# A helical minibinder on the N-terminal surface of dCTP deaminase

The surface covered here lies at the N-terminal end of a bacterial dCTP deaminase, an enzyme that converts dCTP to dUTP. It consists of a short helix, the loop that follows it, the start of a second helix and the loop beyond that. The surface is mixed: greasy side chains sit beside acidic and basic ones, and stretches of exposed backbone offer hydrogen bonds. The binder is a minibinder of three helices, and its first helix supplies most of the contacts.

Structures and outcomes alike are computed, not measured: calculation alone decides whether a change is said to raise, lower or preserve binding. Whether any of these designs binds in reality is unknown.

Target, dCTP deaminase: MSDQKYLLNVLENIIHEKTQFPDTDNIAYLTVSKIGKITEPGALDFGGSEYNAADIKWLEAKKHSDEDKYGWWDLNEDMYLVEYNEKVQLDETSRVLIQLWTKALKAGISHPTLVITESRDPLQILVTVSKAGIDIKENARLSEIRMI

Starting binder: SKSEAEKEAYYAQLRQLRILTAFIRALEKGKDTSPRIKQAIAEGKRLQKKYMDKFVGGEKDLALAKQVKAEAQAIAKKYGVEKEAAEVEKKIQ

This is the structural model for those sequences.
């Protein structure tokens, strides 16, 4: 069983230890920095010479009230690219697993589970929002990360 | 689950390890590749492994967190990188 403390060797830009490193599990939470929409299609080919990344339009987060310190993304059903605040820096022997946090699932969002074997800067994931939509606050916890 | 005192010690340990890790990374990403800096990095990594192993062993002691801090500061002083260490600590606090 991997120990949560080893995540300190692989994560950069942790916002708050008490919130992100629960003392009851071997995970840390990853937090939302930016949310964007794919606005132009990407392209994939066999050889790589015709590859194109999709274009992303980053969405503005907006406060719900004057009292909010942080903004919200009020999202309709769609797919979105999420960029985390955290970055992953791996050596040759480290691997991490990123899974959806159960509370994020219950809030109406999903994303694939990722096995990451090389450093990621930025760290990004494609998410799907249910028909009911979802409201996501800046720095919201979205995902769990663990050593494997 | 952990008592309040155990939680305080746990997060104090995490904070000091996080600071030490960020200090090592700041030196690694810096432009100075002299033997002095390489030795500071090597000693920092040895300290990090030592205390990571102790914390994985379940030691939840606030004094241990203070010890990590003191030894990391001693490395920074030994190799003349106190300013880099202080900058990292300020950003995390």

In the starting complex, the binder's Tyr10, Tyr11, Leu14, Arg15, Leu17, Arg18, Arg25 and Lys29 line one side of helix 1. They run from the target's Phe21 and Asp23, past Glu17 and Leu8, to Glu12. The binder's Gln48 and Met52 on helix 2, with the loop residues Phe55 and Val56, cover the target's first helix around Lys5, Tyr6 and Asn9. The binder's helix 3 has no listed contact with the target. Each mutant below is compared with the template, the best predicted design up to that point.

## The Asp23 edge and the first helix

The first mutant carries Lys2Leu, in the loop before helix 1, and is a poorer predicted binder than the template. In the template, the Lys2 side chain hydrogen-bonds to the backbone of the target's Asp23 and lies against that residue. The leucine mutant has no reliably predicted placement, so its new contacts cannot be read. A likely reason for the loss is that leucine has neither the charge nor the hydrogen-bonding ability that lysine brings to an acidic neighbor. The template keeps Lys2.

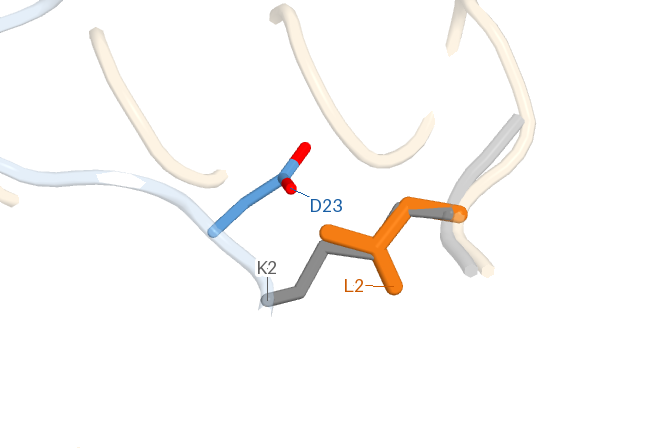
Close-up of Lys2Leu, with the old side chain in gray, the new one in orange and the target's Asp23 in blue. The close-ups each come from a single predicted structure, whose polar contacts are dashed; a bond that most other predictions lack is treated as absent in the text.

Next comes Arg25Val, toward the far end of helix 1. This mutant, too, is a poorer predicted binder. Arg25 reaches the target's first loop, where its side chain hydrogen-bonds to the backbone of Asn9 and Leu11 and packs against Glu12. With valine, the modelled complex does not settle into a dependable arrangement. Valine is shorter and nonpolar, so it probably cannot replace those hydrogen bonds. Arg25 stays in the template.

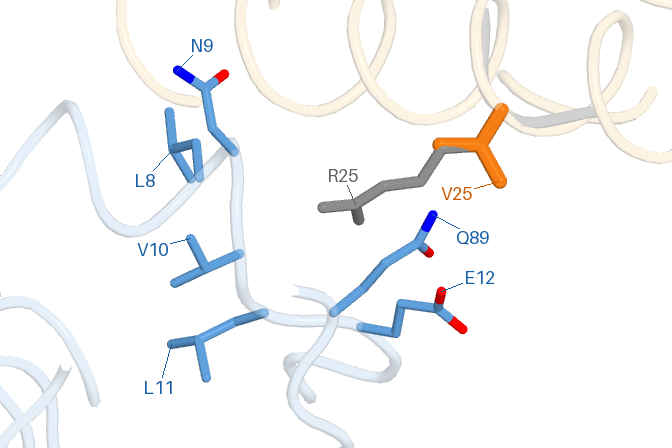
Close-up of Arg25Val laid onto the earlier design's pose, with the target's Leu8, Asn9, Val10, Leu11, Glu12 and Gln89.

Tyr10Arg changes a residue near the start of helix 1, and it is predicted to destabilize the complex. Tyr10 hydrogen-bonds to the target's Gln4 and packs on Lys5 and Asp23. Nothing trustworthy can be said about where arginine would sit, because the mutant's pose is uncertain. One plausible difficulty is that the change gives up an aromatic ring and places a positive charge near the target's Lys5. The template therefore still has Tyr10.

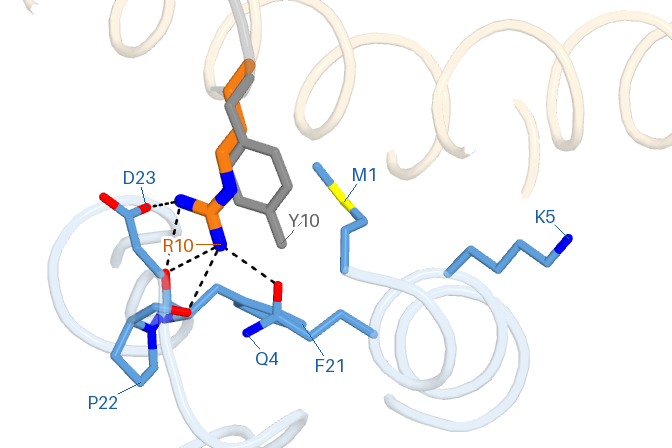
Close-up of Tyr10Arg, with the target's Met1, Gln4, Lys5, Phe21, Pro22 and Asp23.

## Helix 3, then the acidic stretch facing helix 1

Ala63Glu lies on helix 3, and this mutant is a better predicted binder than the template. Neither alanine nor glutamate makes a lasting contact with the target, so the gain cannot be traced to a new bond at this position. Elsewhere, the backbone of Met52 gains a hydrogen bond to the target's Lys5. Against that, Lys2 loses its hydrogen bond to the Asp23 backbone, Tyr10 no longer packs on Lys5, and Leu17 comes away from Leu8. These mixed shifts do not explain the improvement. The change is carried forward, and Glu63 is part of the new template.

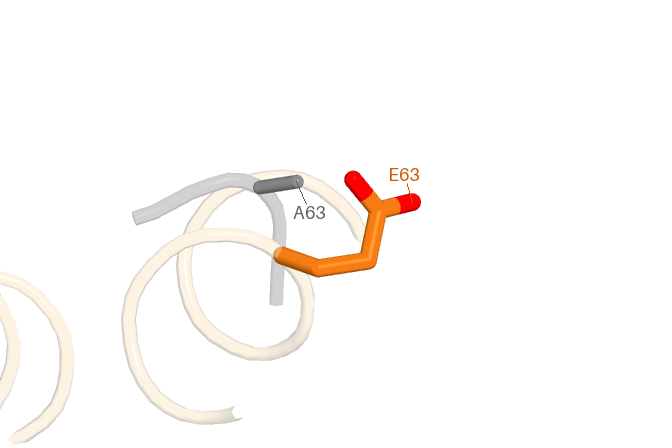
Close-up of Ala63Glu on helix 3, where no target residue is close enough to be drawn.

In the next mutant, Tyr11Asn, helix 1 loses an aromatic side chain, and the result is a much poorer predicted binder. Tyr11 packs on the target's Glu17, Lys18 and Phe21, and its side chain also hydrogen-bonds to the backbone of Phe21 and Asp23. Asparagine is polar but much smaller and has no ring, so it probably cannot fill the same space. The mutant has no well-defined predicted pose to show what it does instead. The template retains Tyr11.

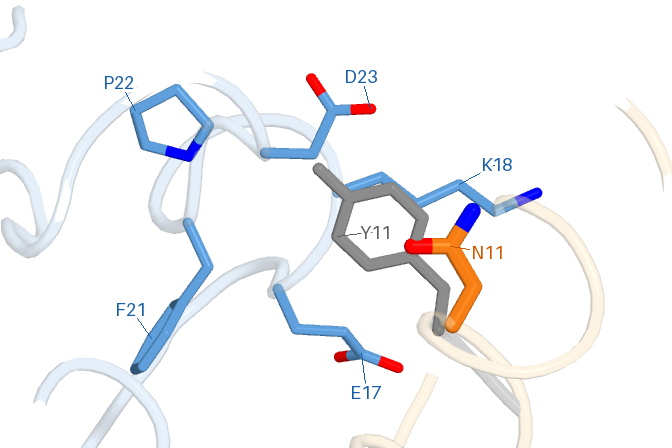
Close-up of Tyr11Asn laid onto the earlier design's pose, with the target's Glu17, Lys18, Phe21, Pro22 and Asp23.

A triple mutant then combines Tyr11Ile, Leu14Tyr and Lys29His, all on helix 1. It is predicted to destabilize the complex strongly. In the template, Tyr11 makes the contacts just described, Leu14 packs on the target's Lys5, Leu8, Glu17 and Phe21, and Lys29 forms a salt bridge with Glu12. The calculation finds no clear docking for the triple mutant. Isoleucine lacks tyrosine's ring and hydroxyl, which may contribute, but the three changes arrive together and the loss cannot be divided among them. None is kept.

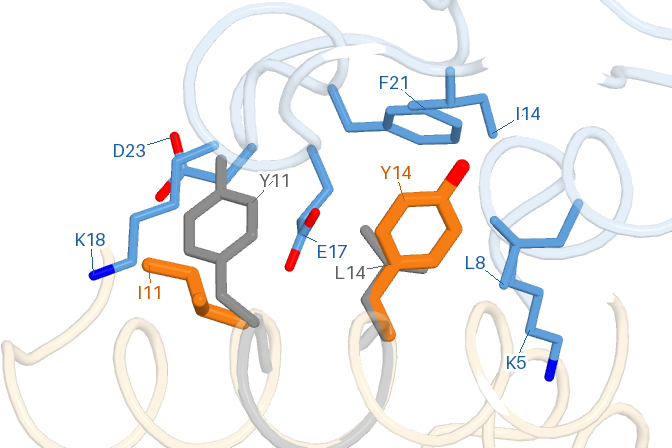
Close-up of Leu14Tyr and Tyr11Ile laid onto the earlier design's pose, with the target's Lys5, Leu8, Ile14, Glu17, Lys18, Phe21 and Asp23.

Arg25Ala returns to the arginine that faces the target's first loop. It is a much poorer predicted binder than the template. Arginine's hydrogen bonds to the backbone of Asn9 and Leu11, and its packing on Glu12, all depend on a long polar side chain. Alanine is little more than a stub, so it likely leaves those partners unsatisfied, and the mutant's predicted position is not dependable. Arg25 is retained.

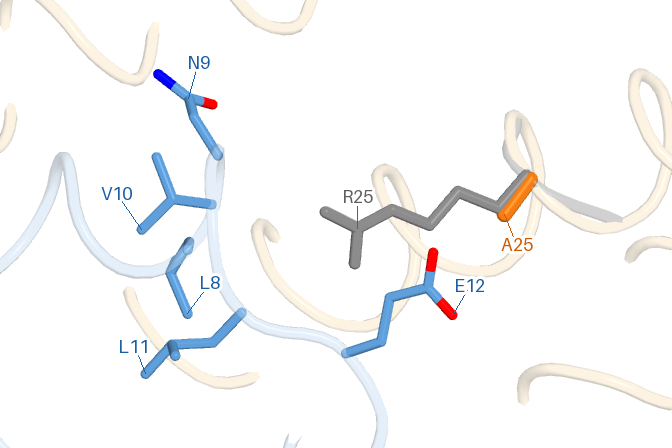
Close-up of Arg25Ala laid onto the earlier design's pose, with the target's Leu8, Asn9, Val10, Leu11 and Glu12.

With Lys29Glu, the charge near the end of helix 1 is reversed, and the mutant is again a much poorer predicted binder. Lys29 forms a salt bridge with the target's Glu12. Glutamate would bring a negative charge toward another negative charge, and repulsion is the likely problem, although the uncertain pose prevents a direct reading of the new contacts. The template keeps its lysine.

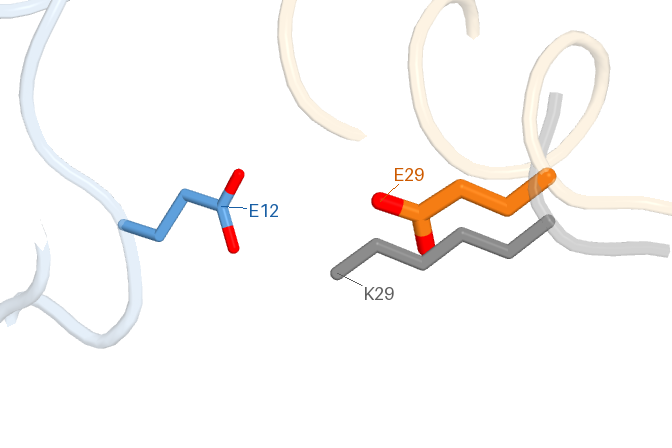
Close-up of Lys29Glu, with the target's Glu12.

## Around the target's Leu8 and Asn9

Thr21Ile sits midway along helix 1, and it is predicted to stabilize the complex relative to the template. Thr21 has only a marginal contact with the target's Leu8, whereas Ile21 packs on both Leu8 and Asn9. The larger, nonpolar side chain probably suits the greasy surface of Leu8 better. Other contacts shift as well: Gln13 gains a hydrogen bond to Lys5, and Leu17 packs on Lys5 and Leu8. Meanwhile Leu14 loses its packing on Glu17 and Phe21, and the Met52 backbone loses its hydrogen bond to Lys5. The change is adopted, so the template now has Ile21 as well as Glu63.

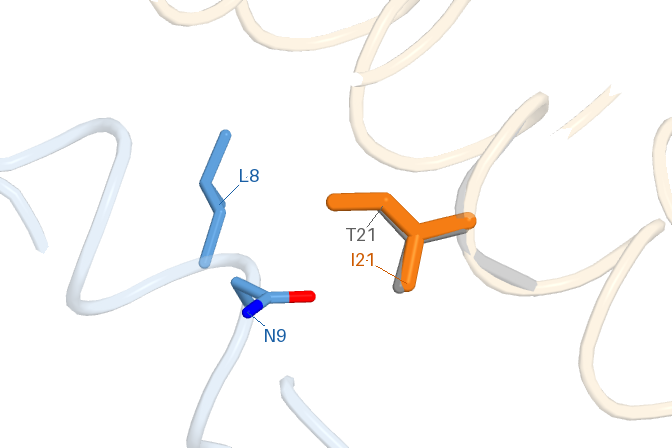
Close-up of Thr21Ile, with the target's Leu8 and Asn9.

Another triple mutant brings together Tyr11Glu and Arg25Asn on helix 1 with Gln48Tyr on helix 2. It is a much poorer predicted binder. The template's Tyr11 packs around Glu17, Lys18 and Phe21 and hydrogen-bonds to the backbone of Phe21 and Asp23. Arg25 holds the backbone of Asn9 and Leu11, and Gln48 hydrogen-bonds to Asn9. No settled pose emerges for the mutant. A glutamate at position 11 would place negative charge near the target's Glu17 and Asp23, a plausible handicap, but the separate effects cannot be told apart. All three original residues remain.

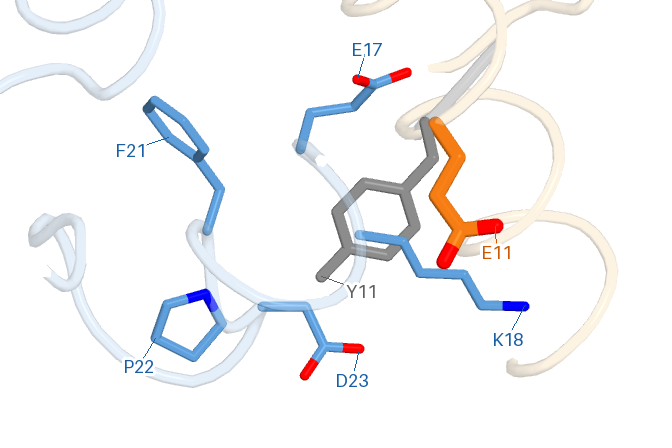
Close-up of Tyr11Glu laid onto the earlier design's pose, with the target's Glu17, Lys18, Phe21, Pro22 and Asp23.

Arg25Ser tests a small polar residue at the same loop-facing position. The mutant is predicted to destabilize the complex by a wide margin. Serine can form hydrogen bonds, but it is far shorter than arginine and has no charge. It probably cannot reach the partners that Arg25 holds, namely the backbone of Asn9 and Leu11 and the side of Glu12. Its own placement remains unresolved, and the template is unchanged.

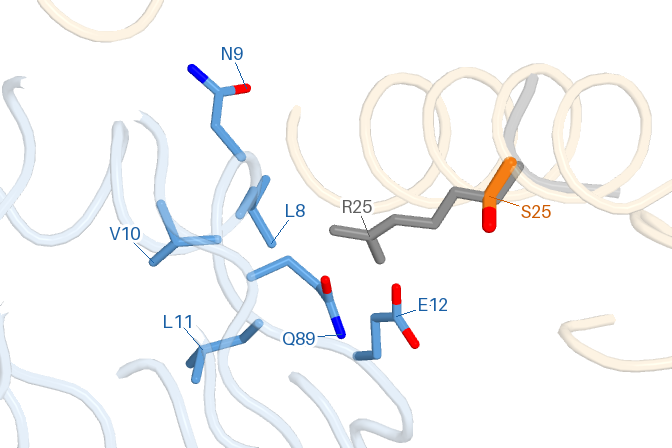
Close-up of Arg25Ser, with the target's Leu8, Asn9, Val10, Leu11, Glu12 and Gln89.

The next mutant combines Lys29Arg on helix 1 with Gln48Lys and Met52Leu on helix 2, and it is a better predicted binder than the template. Arg29 preserves the salt bridge with the target's Glu12. Lys48 keeps the hydrogen bond to Asn9 and adds packing against it. Leu52 still packs on Lys5 but exchanges Tyr6 for Asn9, while Leu14 loses its packing on Leu8. The added contact with Asn9 may help, but the changes were made together, so no single one can be credited. All three enter the template.

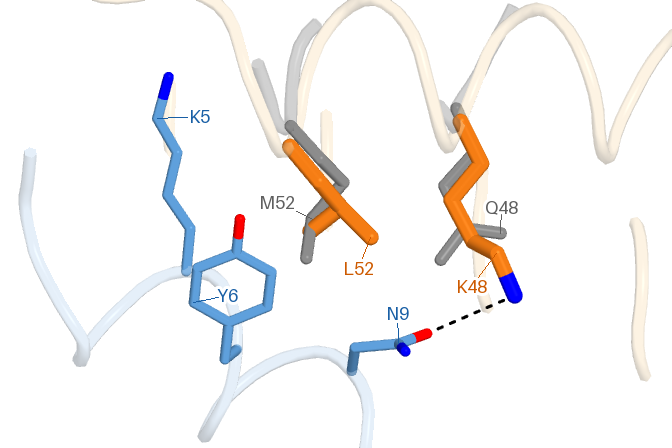
Close-up of Met52Leu and Gln48Lys, with the target's Lys5, Tyr6 and Asn9.

## The Leu14 and Tyr10 side of helix 1, and the outer helix

A mutant with Leu14Met on helix 1, Lys50Tyr on helix 2 and Ala70Glu on helix 3 is a poorer predicted binder. In the current template, Leu14 only grazes the target's Lys5, Leu8 and Phe21. Met14 packs more firmly, on Leu8, Glu17 and Phe21. Positions 50 and 70 have no lasting target contact before or after. The apparent gain at Met14 comes with losses elsewhere: Gln13 gives up its hydrogen bond to Lys5, Leu17 its packing on Lys5, and Ile21 its packing on Asn9. Those losses may outweigh the gain, though this group alone does not show which change is responsible. The template stays as it was.

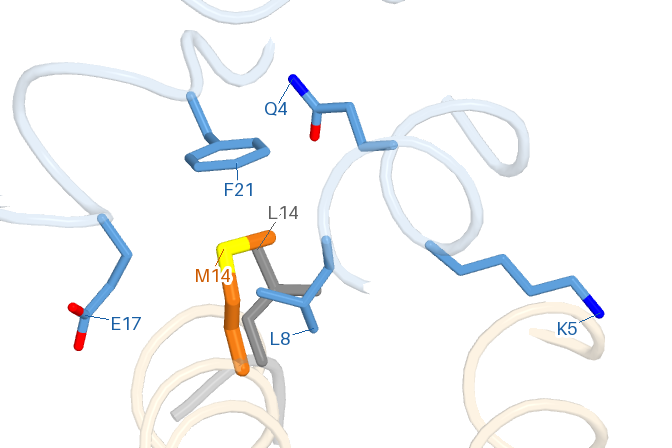
Close-up of Leu14Met, with the target's Gln4, Lys5, Leu8, Glu17 and Phe21.

Tyr10Phe removes one hydroxyl group and keeps the ring, yet the mutant is a much poorer predicted binder. Tyr10 hydrogen-bonds to the target's Gln4. Phe10 packs on Asp23 instead, and the bond to Gln4 is gone. Leu14 gains packing on Leu8 and Phe21, but Tyr11 loses its hydrogen bond to the Asp23 backbone. The loss of polar contacts is the likeliest explanation, since phenylalanine's ring cannot replace the hydroxyl's hydrogen bond. Tyr10 remains in place.

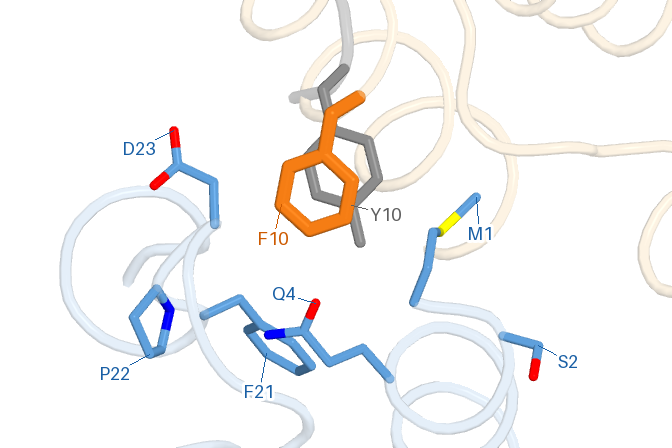
Close-up of Tyr10Phe, with the target's Met1, Ser2, Gln4, Phe21, Pro22 and Asp23.

Glu71Gln neutralizes a charge on helix 3, and this mutant is also a poorer predicted binder. Neither side chain makes a steady contact with the target. Across the interface, Leu14 gains packing on Leu8 and Phe21, and the Leu52 backbone gains a hydrogen bond to Lys5. In exchange, Gln13 loses its hydrogen bond to Lys5, Leu17 its packing on Lys5, and Arg18 its packing on Leu8. This mixture does not clearly account for the result. Glu71 is kept.

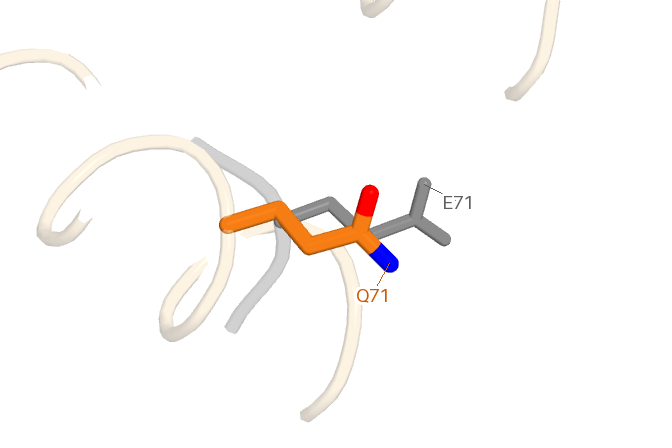
Close-up of Glu71Gln on helix 3, where no target residue is close enough to be drawn.

Ala70Glu, now made alone, leaves predicted binding about the same as the template's. Neither alanine nor glutamate has a steady target contact, which fits the small effect. Because the earlier mutant with this change was made on the same template, its poorer result probably comes from Leu14Met, Lys50Tyr or the combination, not from Ala70Glu by itself. The change is not carried forward.

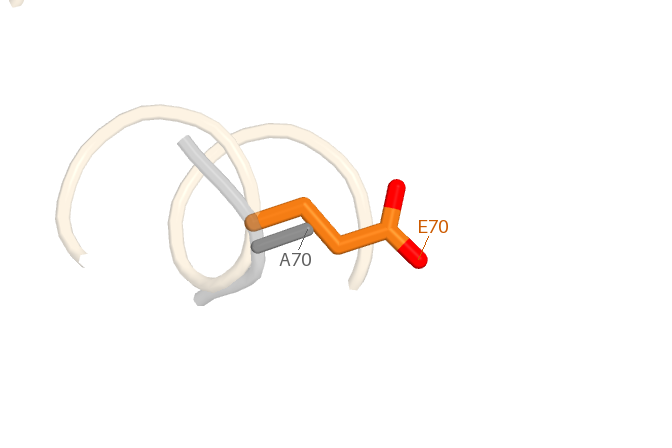
Close-up of Ala70Glu on helix 3, where no target residue is close enough to be drawn.

## The assembled interface

The best predicted design is the template that carries Ala63Glu, Thr21Ile, Lys29Arg, Gln48Lys and Met52Leu. It is a much better predicted binder than the starting design, and its modelled interface is well defined.

Final binder: SKSEAEKEAYYAQLRQLRILIAFIRALERGKDTSPRIKQAIAEGKRLKKKYLDKFVGGEKDLELAKQVKAEAQAIAKKYGVEKEAAEVEKKIQ

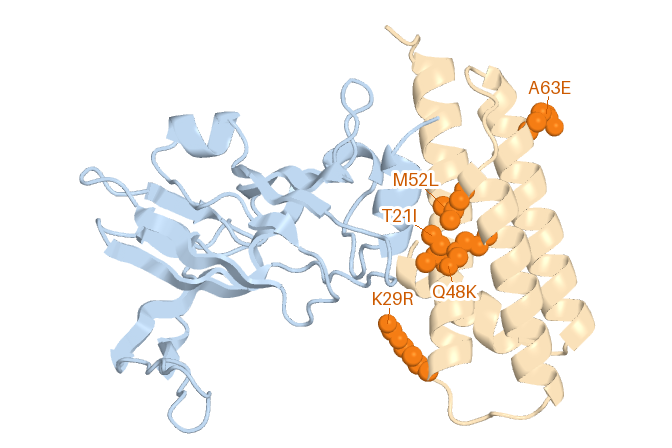
The whole final complex, with the target in pale blue, the binder in pale orange and the side chains that differ from the start as orange spheres.

## What this surface asks of a binder

The predictions favor a first helix that combines aromatic, greasy and positively charged side chains, each matched to its part of the target. Near the target's Phe21 and Asp23, they favor tyrosine at binder position 11. Asparagine there is much poorer, and the mutants with isoleucine or glutamate also fail, though in company with other changes. Position 10 favors tyrosine as well: phenylalanine keeps the ring but loses the bond to Gln4, and arginine is also poorer. At position 2, lysine is favored over leucine beside Asp23.

The target's first loop calls for a long, polar side chain that can reach its backbone. Arginine at position 25 meets that need, while valine, alanine and serine do not. Asparagine appears only in a failed combination. Facing Glu12, position 29 favors a positive charge. Glutamate is strongly disfavored, and arginine keeps the salt bridge, though its own contribution is not isolated.

Around Leu8 and Asn9, isoleucine at position 21 is favored over threonine. Lysine at 48 and leucine at 52 belong to a successful combination, so they are reasonable choices without separate proof. Position 14 is less settled, because both of its replacements were tested only alongside other changes.

The final model also has Arg15 and Arg18 forming salt bridges with the target's Glu17. Keeping them seems sensible, although neither was varied. Away from the interface, helix 3 still matters: Ala63Glu helps and Glu71Gln hurts for reasons the contacts do not reveal, while Ala70Glu is neutral. The predictions therefore advise against short or nonpolar substitutes for Arg25, negative charge facing Glu12, and the loss of either tyrosine. They also caution against treating a residue as unimportant merely because it does not touch the target.